The target is a single-stranded DNA-binding protein from Ignavibacteriota, possibly just one domain of it.

Target sequence: MAISLNRVTLIGNLGADPDMKSIPQGNSVCTISLATTDSYKDKSGEFKETTEWHRIVFWDSLADLASKYLKKGSKIYVEGKLKHRSYEKDGITRYMTEIQARSMIMLSKEVEGTPYQKSASPEPETFDDASFSDTTAAAAEDDIPF

Starting binder, a 72-residue minibinder: SAAYRFFRAVSLDQLARFLREEGYSPGNQFRFLGIARLIQRGIITEELYRRVLADQEDELDRVRRRFLARNQ

The site includes target strand residues Ile11, Tyr77, Ile105 and Met106, and the loop from Leu107 onward. All structures and binding outcomes here are computed, with no measurements behind them. Each mutant is built from, and compared with, the current lead, initially the starting binder.

## Position 59

Is p.Glu59Asp predicted to disrupt association with the target?

Result: No, predicted association is essentially unaffected. In binder helix 4, Glu59 only grazes target Lys109, whereas the shorter Asp forms a salt bridge with it. Surface ion pairs often add little, and the starting binder stays.

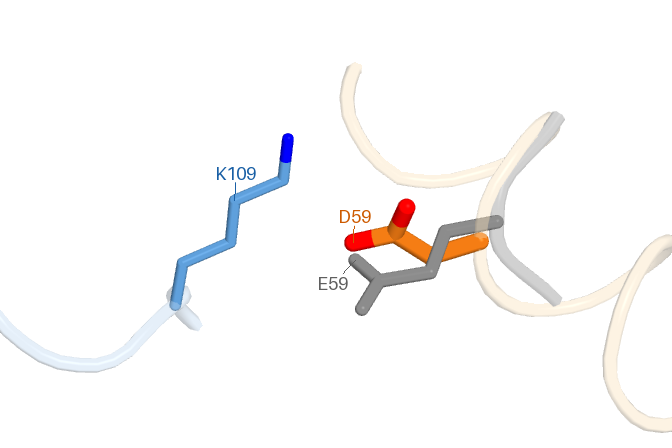
p.Glu59Asp beside target Lys109, with the old side chain gray, the new one orange and target residues blue. Here and below, any dashes link polar atoms that lie close in one sampled model; only those that persist from model to model count as bonds in the text.

## Positions 30 and 59

After p.Phe30Asn + p.Glu59Asp, does the modelled binder attach better?

Result: Yes, it is predicted to attach better, and becomes the current lead. In helix 3, Phe30 rests against target Leu65; Asn instead meets target Met106 and hydrogen-bonds to its backbone. Asp59 again pairs with target Lys109, and binder Ile35 gains contact with target Leu107. Since p.Glu59Asp alone changes little, Asn30 probably supplies the benefit, its amide suiting exposed strand backbone.

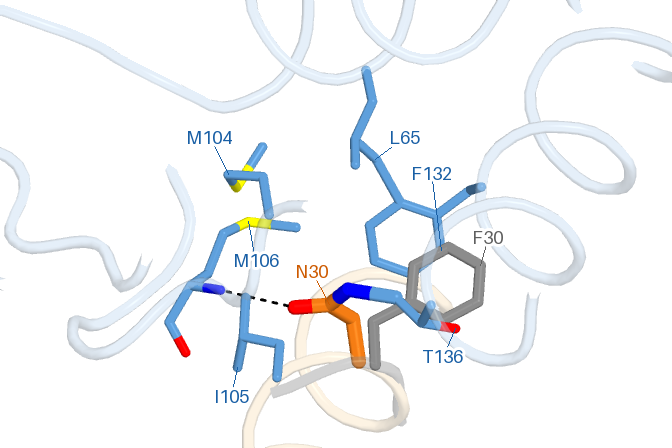
p.Phe30Asn with target Leu65, Met104, Ile105 and Met106.

## Position 56

Is p.Gln56Glu a predicted gain-of-affinity mutation?

Result: Yes, computed affinity improves, and Glu56 is kept. This helix 4 residue trades a hydrogen bond to the target's Leu107 backbone for contact with Ser108. The pose shifts: binder Arg31 takes over that bond, while it and Asn30 lose target Met106. Negative charge may suit the neighborhood of target Lys109, although no new salt bridge appears.

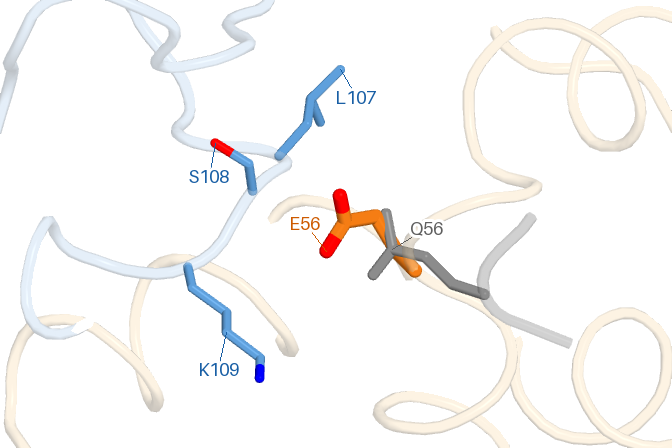
p.Gln56Glu with target Leu107, Ser108 and Lys109.

## Positions 26 and 44

What does p.Pro26Lys + p.Ile44Glu do to predicted affinity?

Result: It decreases sharply, so the current lead stands. Position 26, in helix 3, merely brushes target Asp128 before and Asp129 after. Loop residue Ile44 lies against target Ile11, which Glu abandons. Losing that hydrophobic pairing plausibly outweighs contacts gained in the shifted pose, including a salt bridge from binder Arg41 to target Glu79.

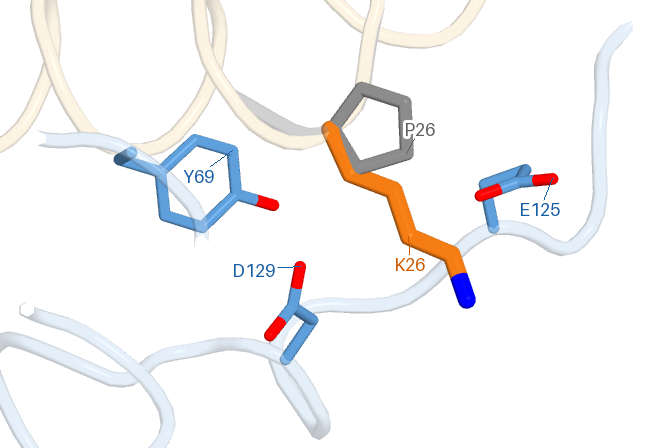
p.Pro26Lys with target Tyr69, Glu125 and Asp129.

## Positions 41 and 48

Would you expect p.Arg41Thr + p.Leu48Val to loosen the binder's hold?

Result: Yes, the predicted hold loosens, and neither is kept. Position 41, in helix 3, has no lasting target contact either way. In helix 4, the smaller Val loses Leu48's faint touch on target Ile11. The pose moves, but these contacts explain little.

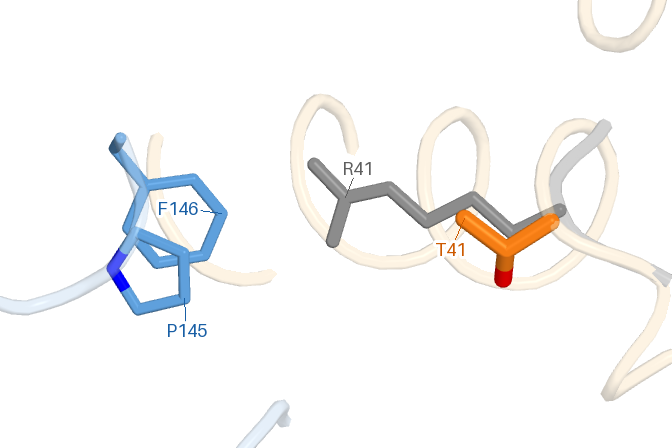
p.Arg41Thr with target Pro145 and Phe146.

## Positions 35 and 38

Is p.Ile35Leu + p.Leu38Lys predicted to disrupt association?

Result: Yes, predicted association is badly disrupted, and both are dropped. In helix 3, position 35 skims target Ile105 and Leu107 either way. Lys38 keeps leucine's contacts with target Tyr77 and Ile105 and adds a salt bridge to Glu79 in a shifted pose. That bridge may not repay the cost of bringing charge onto a hydrophobic patch.

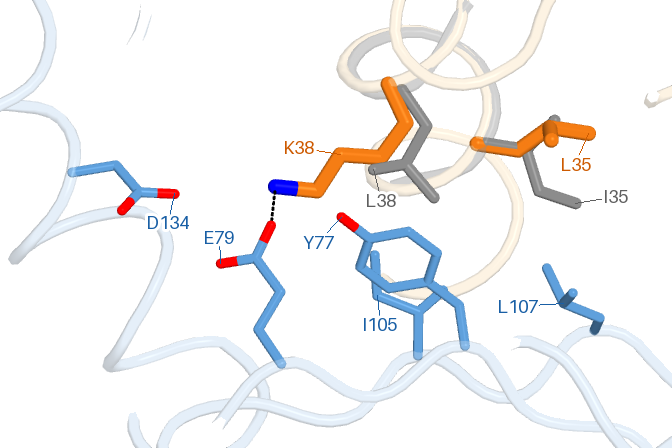
p.Ile35Leu + p.Leu38Lys with target Tyr77, Glu79, Ile105 and Leu107.

## Positions 35 and 44

Does the modelled binder attach better with p.Ile35Thr + p.Ile44Tyr?

Result: No, it is predicted to attach far less well, and the current lead remains. Thr35 still skims target Ile105 and Leu107, and Tyr44 still meets target Ile11. As the pose shifts, binder Asn30 gains backbone hydrogen bonds while Arg31 loses its own. A hydroxyl or a bulky ring may fit these aliphatic surfaces poorly.

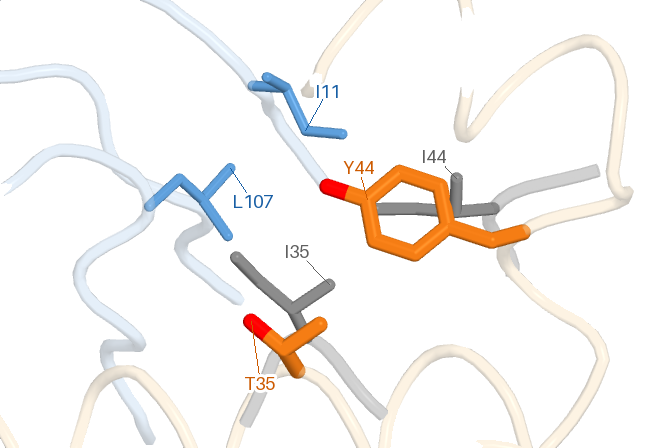
p.Ile35Thr + p.Ile44Tyr with target Ile11 and Leu107.

## Positions 11 and 27

Is p.Ser11Asp + p.Gly27Ala a predicted gain in affinity?

Result: Yes, computed affinity improves, and both carry forward. Binder loop position 11 makes no steady target contact. In helix 3, Gly27 hardly reaches target Met106 and Glu110, whereas Ala nestles against Tyr69 and Met106 in an adjusted pose. Its methyl may fill a gap and steady the helix, though neither mutation is tested alone.

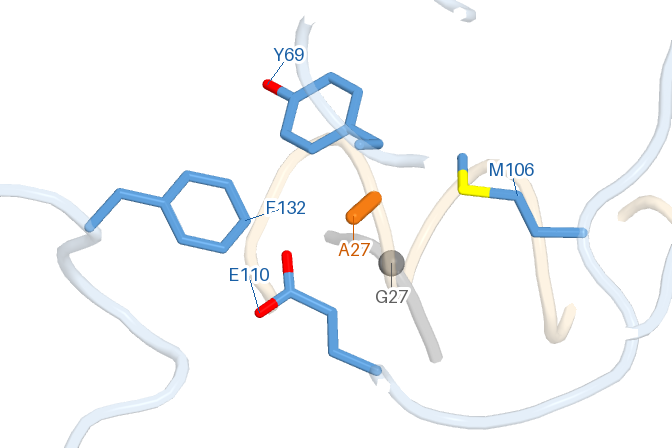
p.Gly27Ala with target Tyr69, Met106 and Glu110.

## Positions 25 and 43

How does p.Ser25Arg + p.Ile43Phe affect predicted affinity?

Result: It decreases, and both loop mutations are discarded. Arg25 forms a salt bridge to target Glu110 where Ser had no steady partner. Phe43, like Ile, leans on target Tyr77. The larger ring may prompt the accompanying pose shift, but the contacts leave the loss unexplained.

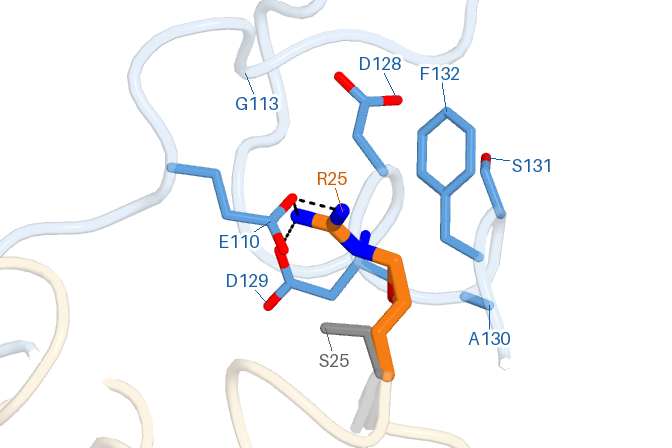
p.Ser25Arg with target Glu110, Asp128 and Asp129.

## Positions 27, 38 and 56

Would you expect p.Ala27Ser + p.Leu38Ile + p.Glu56Lys to loosen the hold?

Result: Yes, the predicted hold loosens greatly, and none is kept. Ser27 exchanges target Tyr69 and Met106 for a hydrogen bond to Glu110. Ile38 retains target Tyr77 but loses Ile105. Lys56 adds contact with target Leu107 but reverses the charge near Lys109. Binder Arg31 also loses its backbone bond as the pose moves. Any of these could contribute.

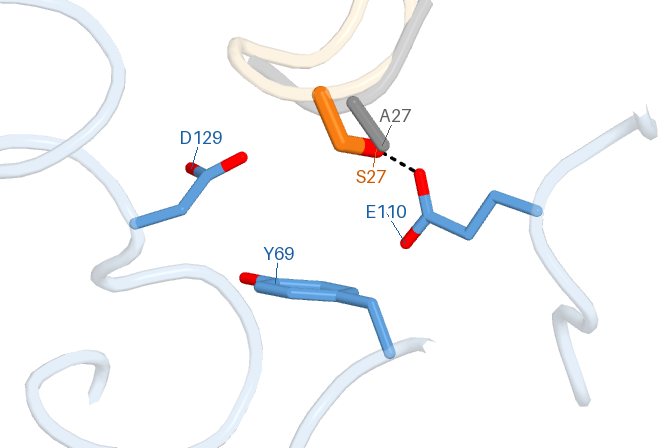
p.Ala27Ser with target Tyr69 and Glu110.

## Positions 38 and 62

Is p.Leu38Lys + p.Arg62His predicted to disrupt association?

Result: Yes, predicted association is severely disrupted, so the current lead stays. Position 62, in helix 4, has no steady target contact either way. Lys38 still meets target Tyr77 and Ile105, without a salt bridge, and the shifted binder's Ile44 leaves target Ile11. Lysine at 38 is shared by two large losses, making it the likelier cause.

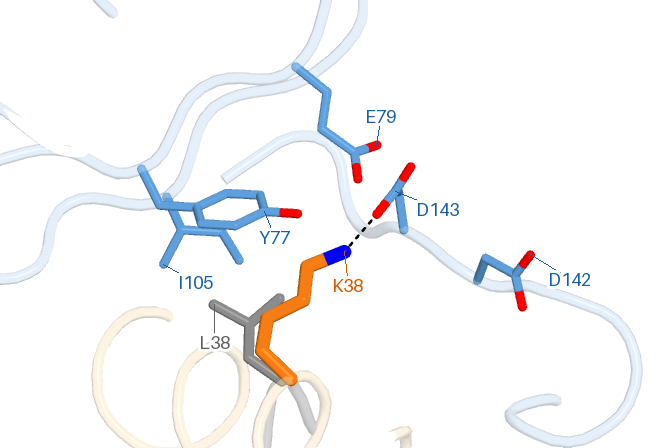
p.Leu38Lys with target Tyr77, Glu79 and Ile105.

## Positions 28, 63 and 68

After p.Asn28Glu + p.Val63Phe + p.Leu68Ile, does the modelled binder attach better?

Result: Yes, it is predicted to attach better, and becomes the current lead. Neither position 28, in helix 3, nor 63 and 68, in helix 4, steadily touches the target. Yet the pose shifts, binder Asn30 gains a hydrogen bond to the target's Met104 backbone, and binder Leu53 settles against target Leu107. The benefit seems indirect and cannot be assigned to one mutation.

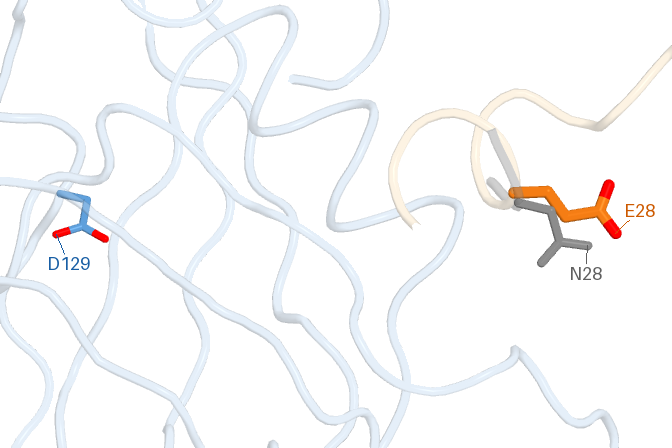
p.Asn28Glu with target Asp129.

## Positions 30 and 37

Is p.Asn30Phe + p.Arg37Phe a predicted gain in affinity?

Result: No, computed affinity falls steeply, and both are dropped. Asn30 by now bonds to the backbone of target Met104 and Met106, which a phenyl ring cannot do. In helix 3, Phe37 gives up arginine's contact and backbone bond with target Phe146, scarcely reaching Ile105 instead. Binder Ala27 also loses target Met106. The outcome fits the earlier evidence for Asn30.

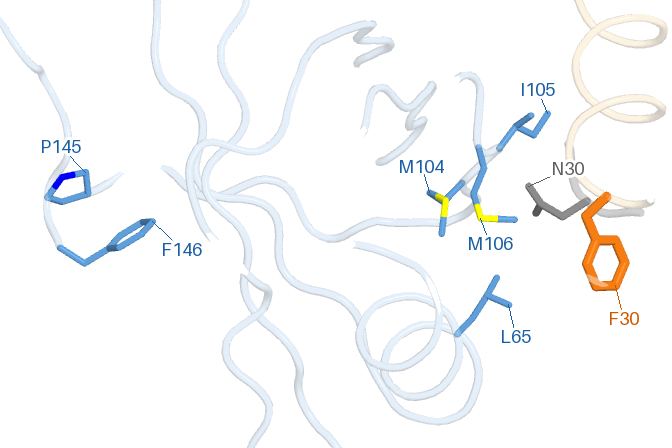
p.Asn30Phe with target Leu65, Met104 and Met106.

## Positions 29 and 38

What effect does p.Gln29Ala + p.Leu38Glu have on predicted affinity?

Result: It decreases, and neither is kept. Position 29, in helix 3, has no steady target partner. Glu38 retains leucine's contacts and hydrogen-bonds to target Tyr77, but sits near the like-charged Glu79. The pose shifts and binder Ile44 loses target Ile11. This patch seems to disfavor either charge.

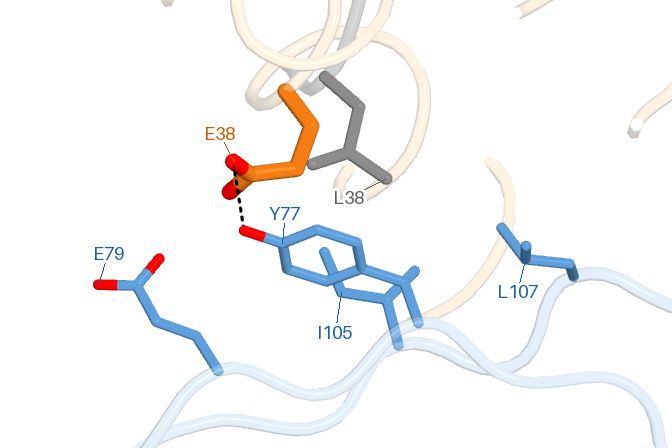
p.Leu38Glu with target Tyr77, Glu79 and Ile105.

## Positions 41 and 59

Would you expect p.Arg41Leu + p.Asp59Trp to loosen the hold?

Result: Yes, the predicted hold loosens, and the current lead stands. Position 41 still lacks steady target contact. Asp59 only grazes target Lys109, whereas Trp covers Ser108 and Lys109, but binder Arg31 loses its bond to target Leu107. That bond, or the lost charges, may matter more than added bulk.

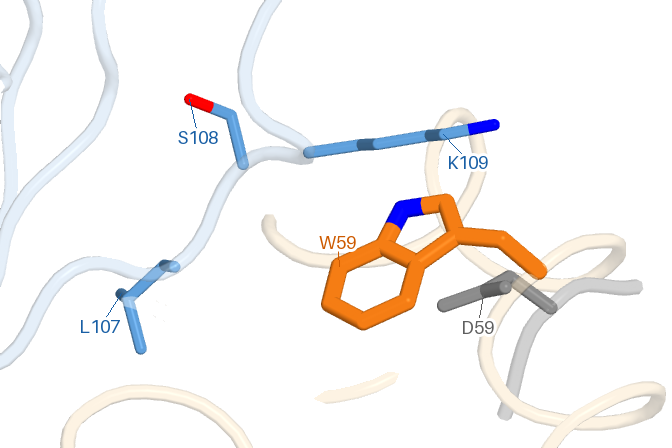
p.Asp59Trp with target Leu107, Ser108 and Lys109.

## Positions 20, 26 and 37

Is p.Arg20Asn + p.Pro26Val + p.Arg37Met predicted to disrupt association?

Result: No, predicted association is about the same, and the current lead stays. Position 20, in helix 2, has no steady target contact. Val26 sits more fully against target Tyr69 than Pro does, while Met37 loses target Phe146. Either both changes matter little or they cancel.

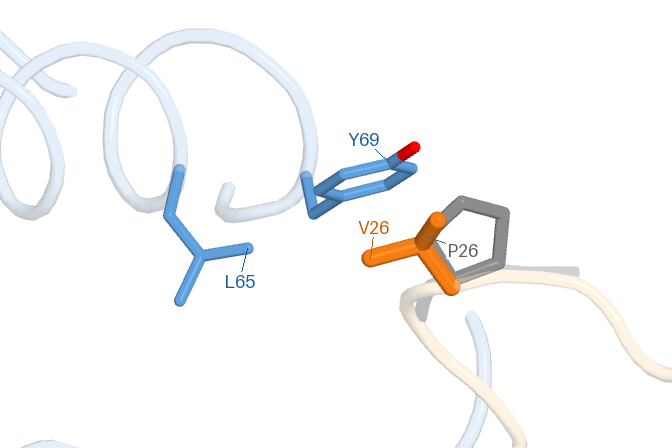
p.Pro26Val with target Leu65 and Tyr69.

## Positions 26 and 37

Does the modelled binder attach better with p.Pro26Glu + p.Arg37His?

Result: No, it is predicted to attach about as before, and neither is adopted. Glu26 reaches target Leu65 and Tyr69, hydrogen-bonding to the latter, while His37 lets go of target Phe146. Arg37 again looks replaceable, at least when position 26 gains contact.

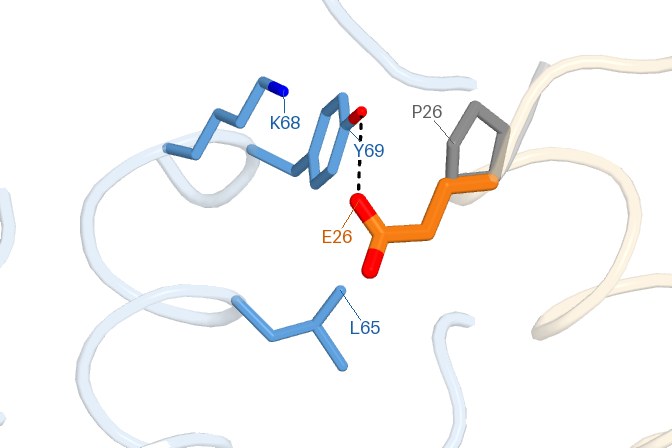
p.Pro26Glu with target Leu65, Lys68 and Tyr69.

## Positions 33 and 38

Is p.Leu33Gln + p.Leu38Phe a predicted gain in affinity?

Result: No, computed affinity drops heavily, and both are discarded. In helix 3, Gln33 loses leucine's slight touch on target Phe146. Phe38 still meets target Tyr77 and Ile105, but the pose shifts, parting binder Ile44 from target Ile11 and reducing Asn30's contact with target Met106. Shape at 38 may matter as much as hydrophobicity.

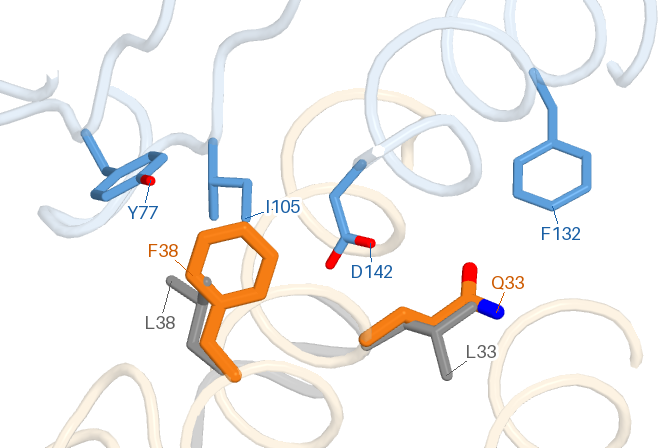
p.Leu33Gln + p.Leu38Phe with target Tyr77 and Ile105.

## What this target wants from a binder

The best design carries p.Ser11Asp + p.Gly27Ala + p.Asn28Glu + p.Phe30Asn + p.Gln56Glu + p.Glu59Asp + p.Val63Phe + p.Leu68Ile. It is predicted to bind far better than the start, with a confidently modelled interface.

Final sequence: SAAYRFFRAVDLDQLARFLREEGYSPAEQNRFLGIARLIQRGIITEELYRRVLADEEDDLDRFRRRFIARNQ

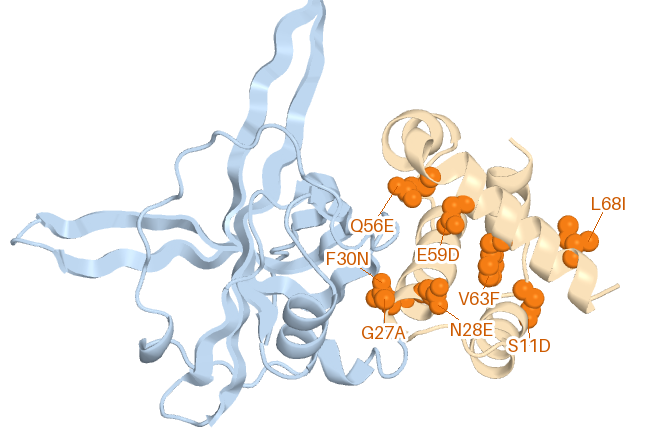
The final complex, with the target pale blue, the binder pale orange and side chains that differ from the start as orange spheres.

The predictions favor aliphatic binder side chains on the target's hydrophobic surface: Leu38 on Tyr77 and Ile105, Ile43 on Tyr77, Ile44 and Val52 on Ile11, Ile35 and Leu53 on Leu107, and a small Ala27 against Tyr69 and Met106. They also favor hydrogen bonds to the target's backbone, from Asn30 to Met104 and Met106 and from Arg31 to Leu107, with an acidic Glu56 beside target Ser108. Binder positions 26 and 37 appear more tolerant.

The predictions argue against charge at binder positions 38 and 44, and against aromatic rings at 30, 38, 43 and 44. Every replacement of Leu38 accompanies a predicted loss, though always alongside other mutations. A new salt bridge is no guarantee of better predicted binding, so preserve the hydrophobic fit and backbone hydrogen bonds first.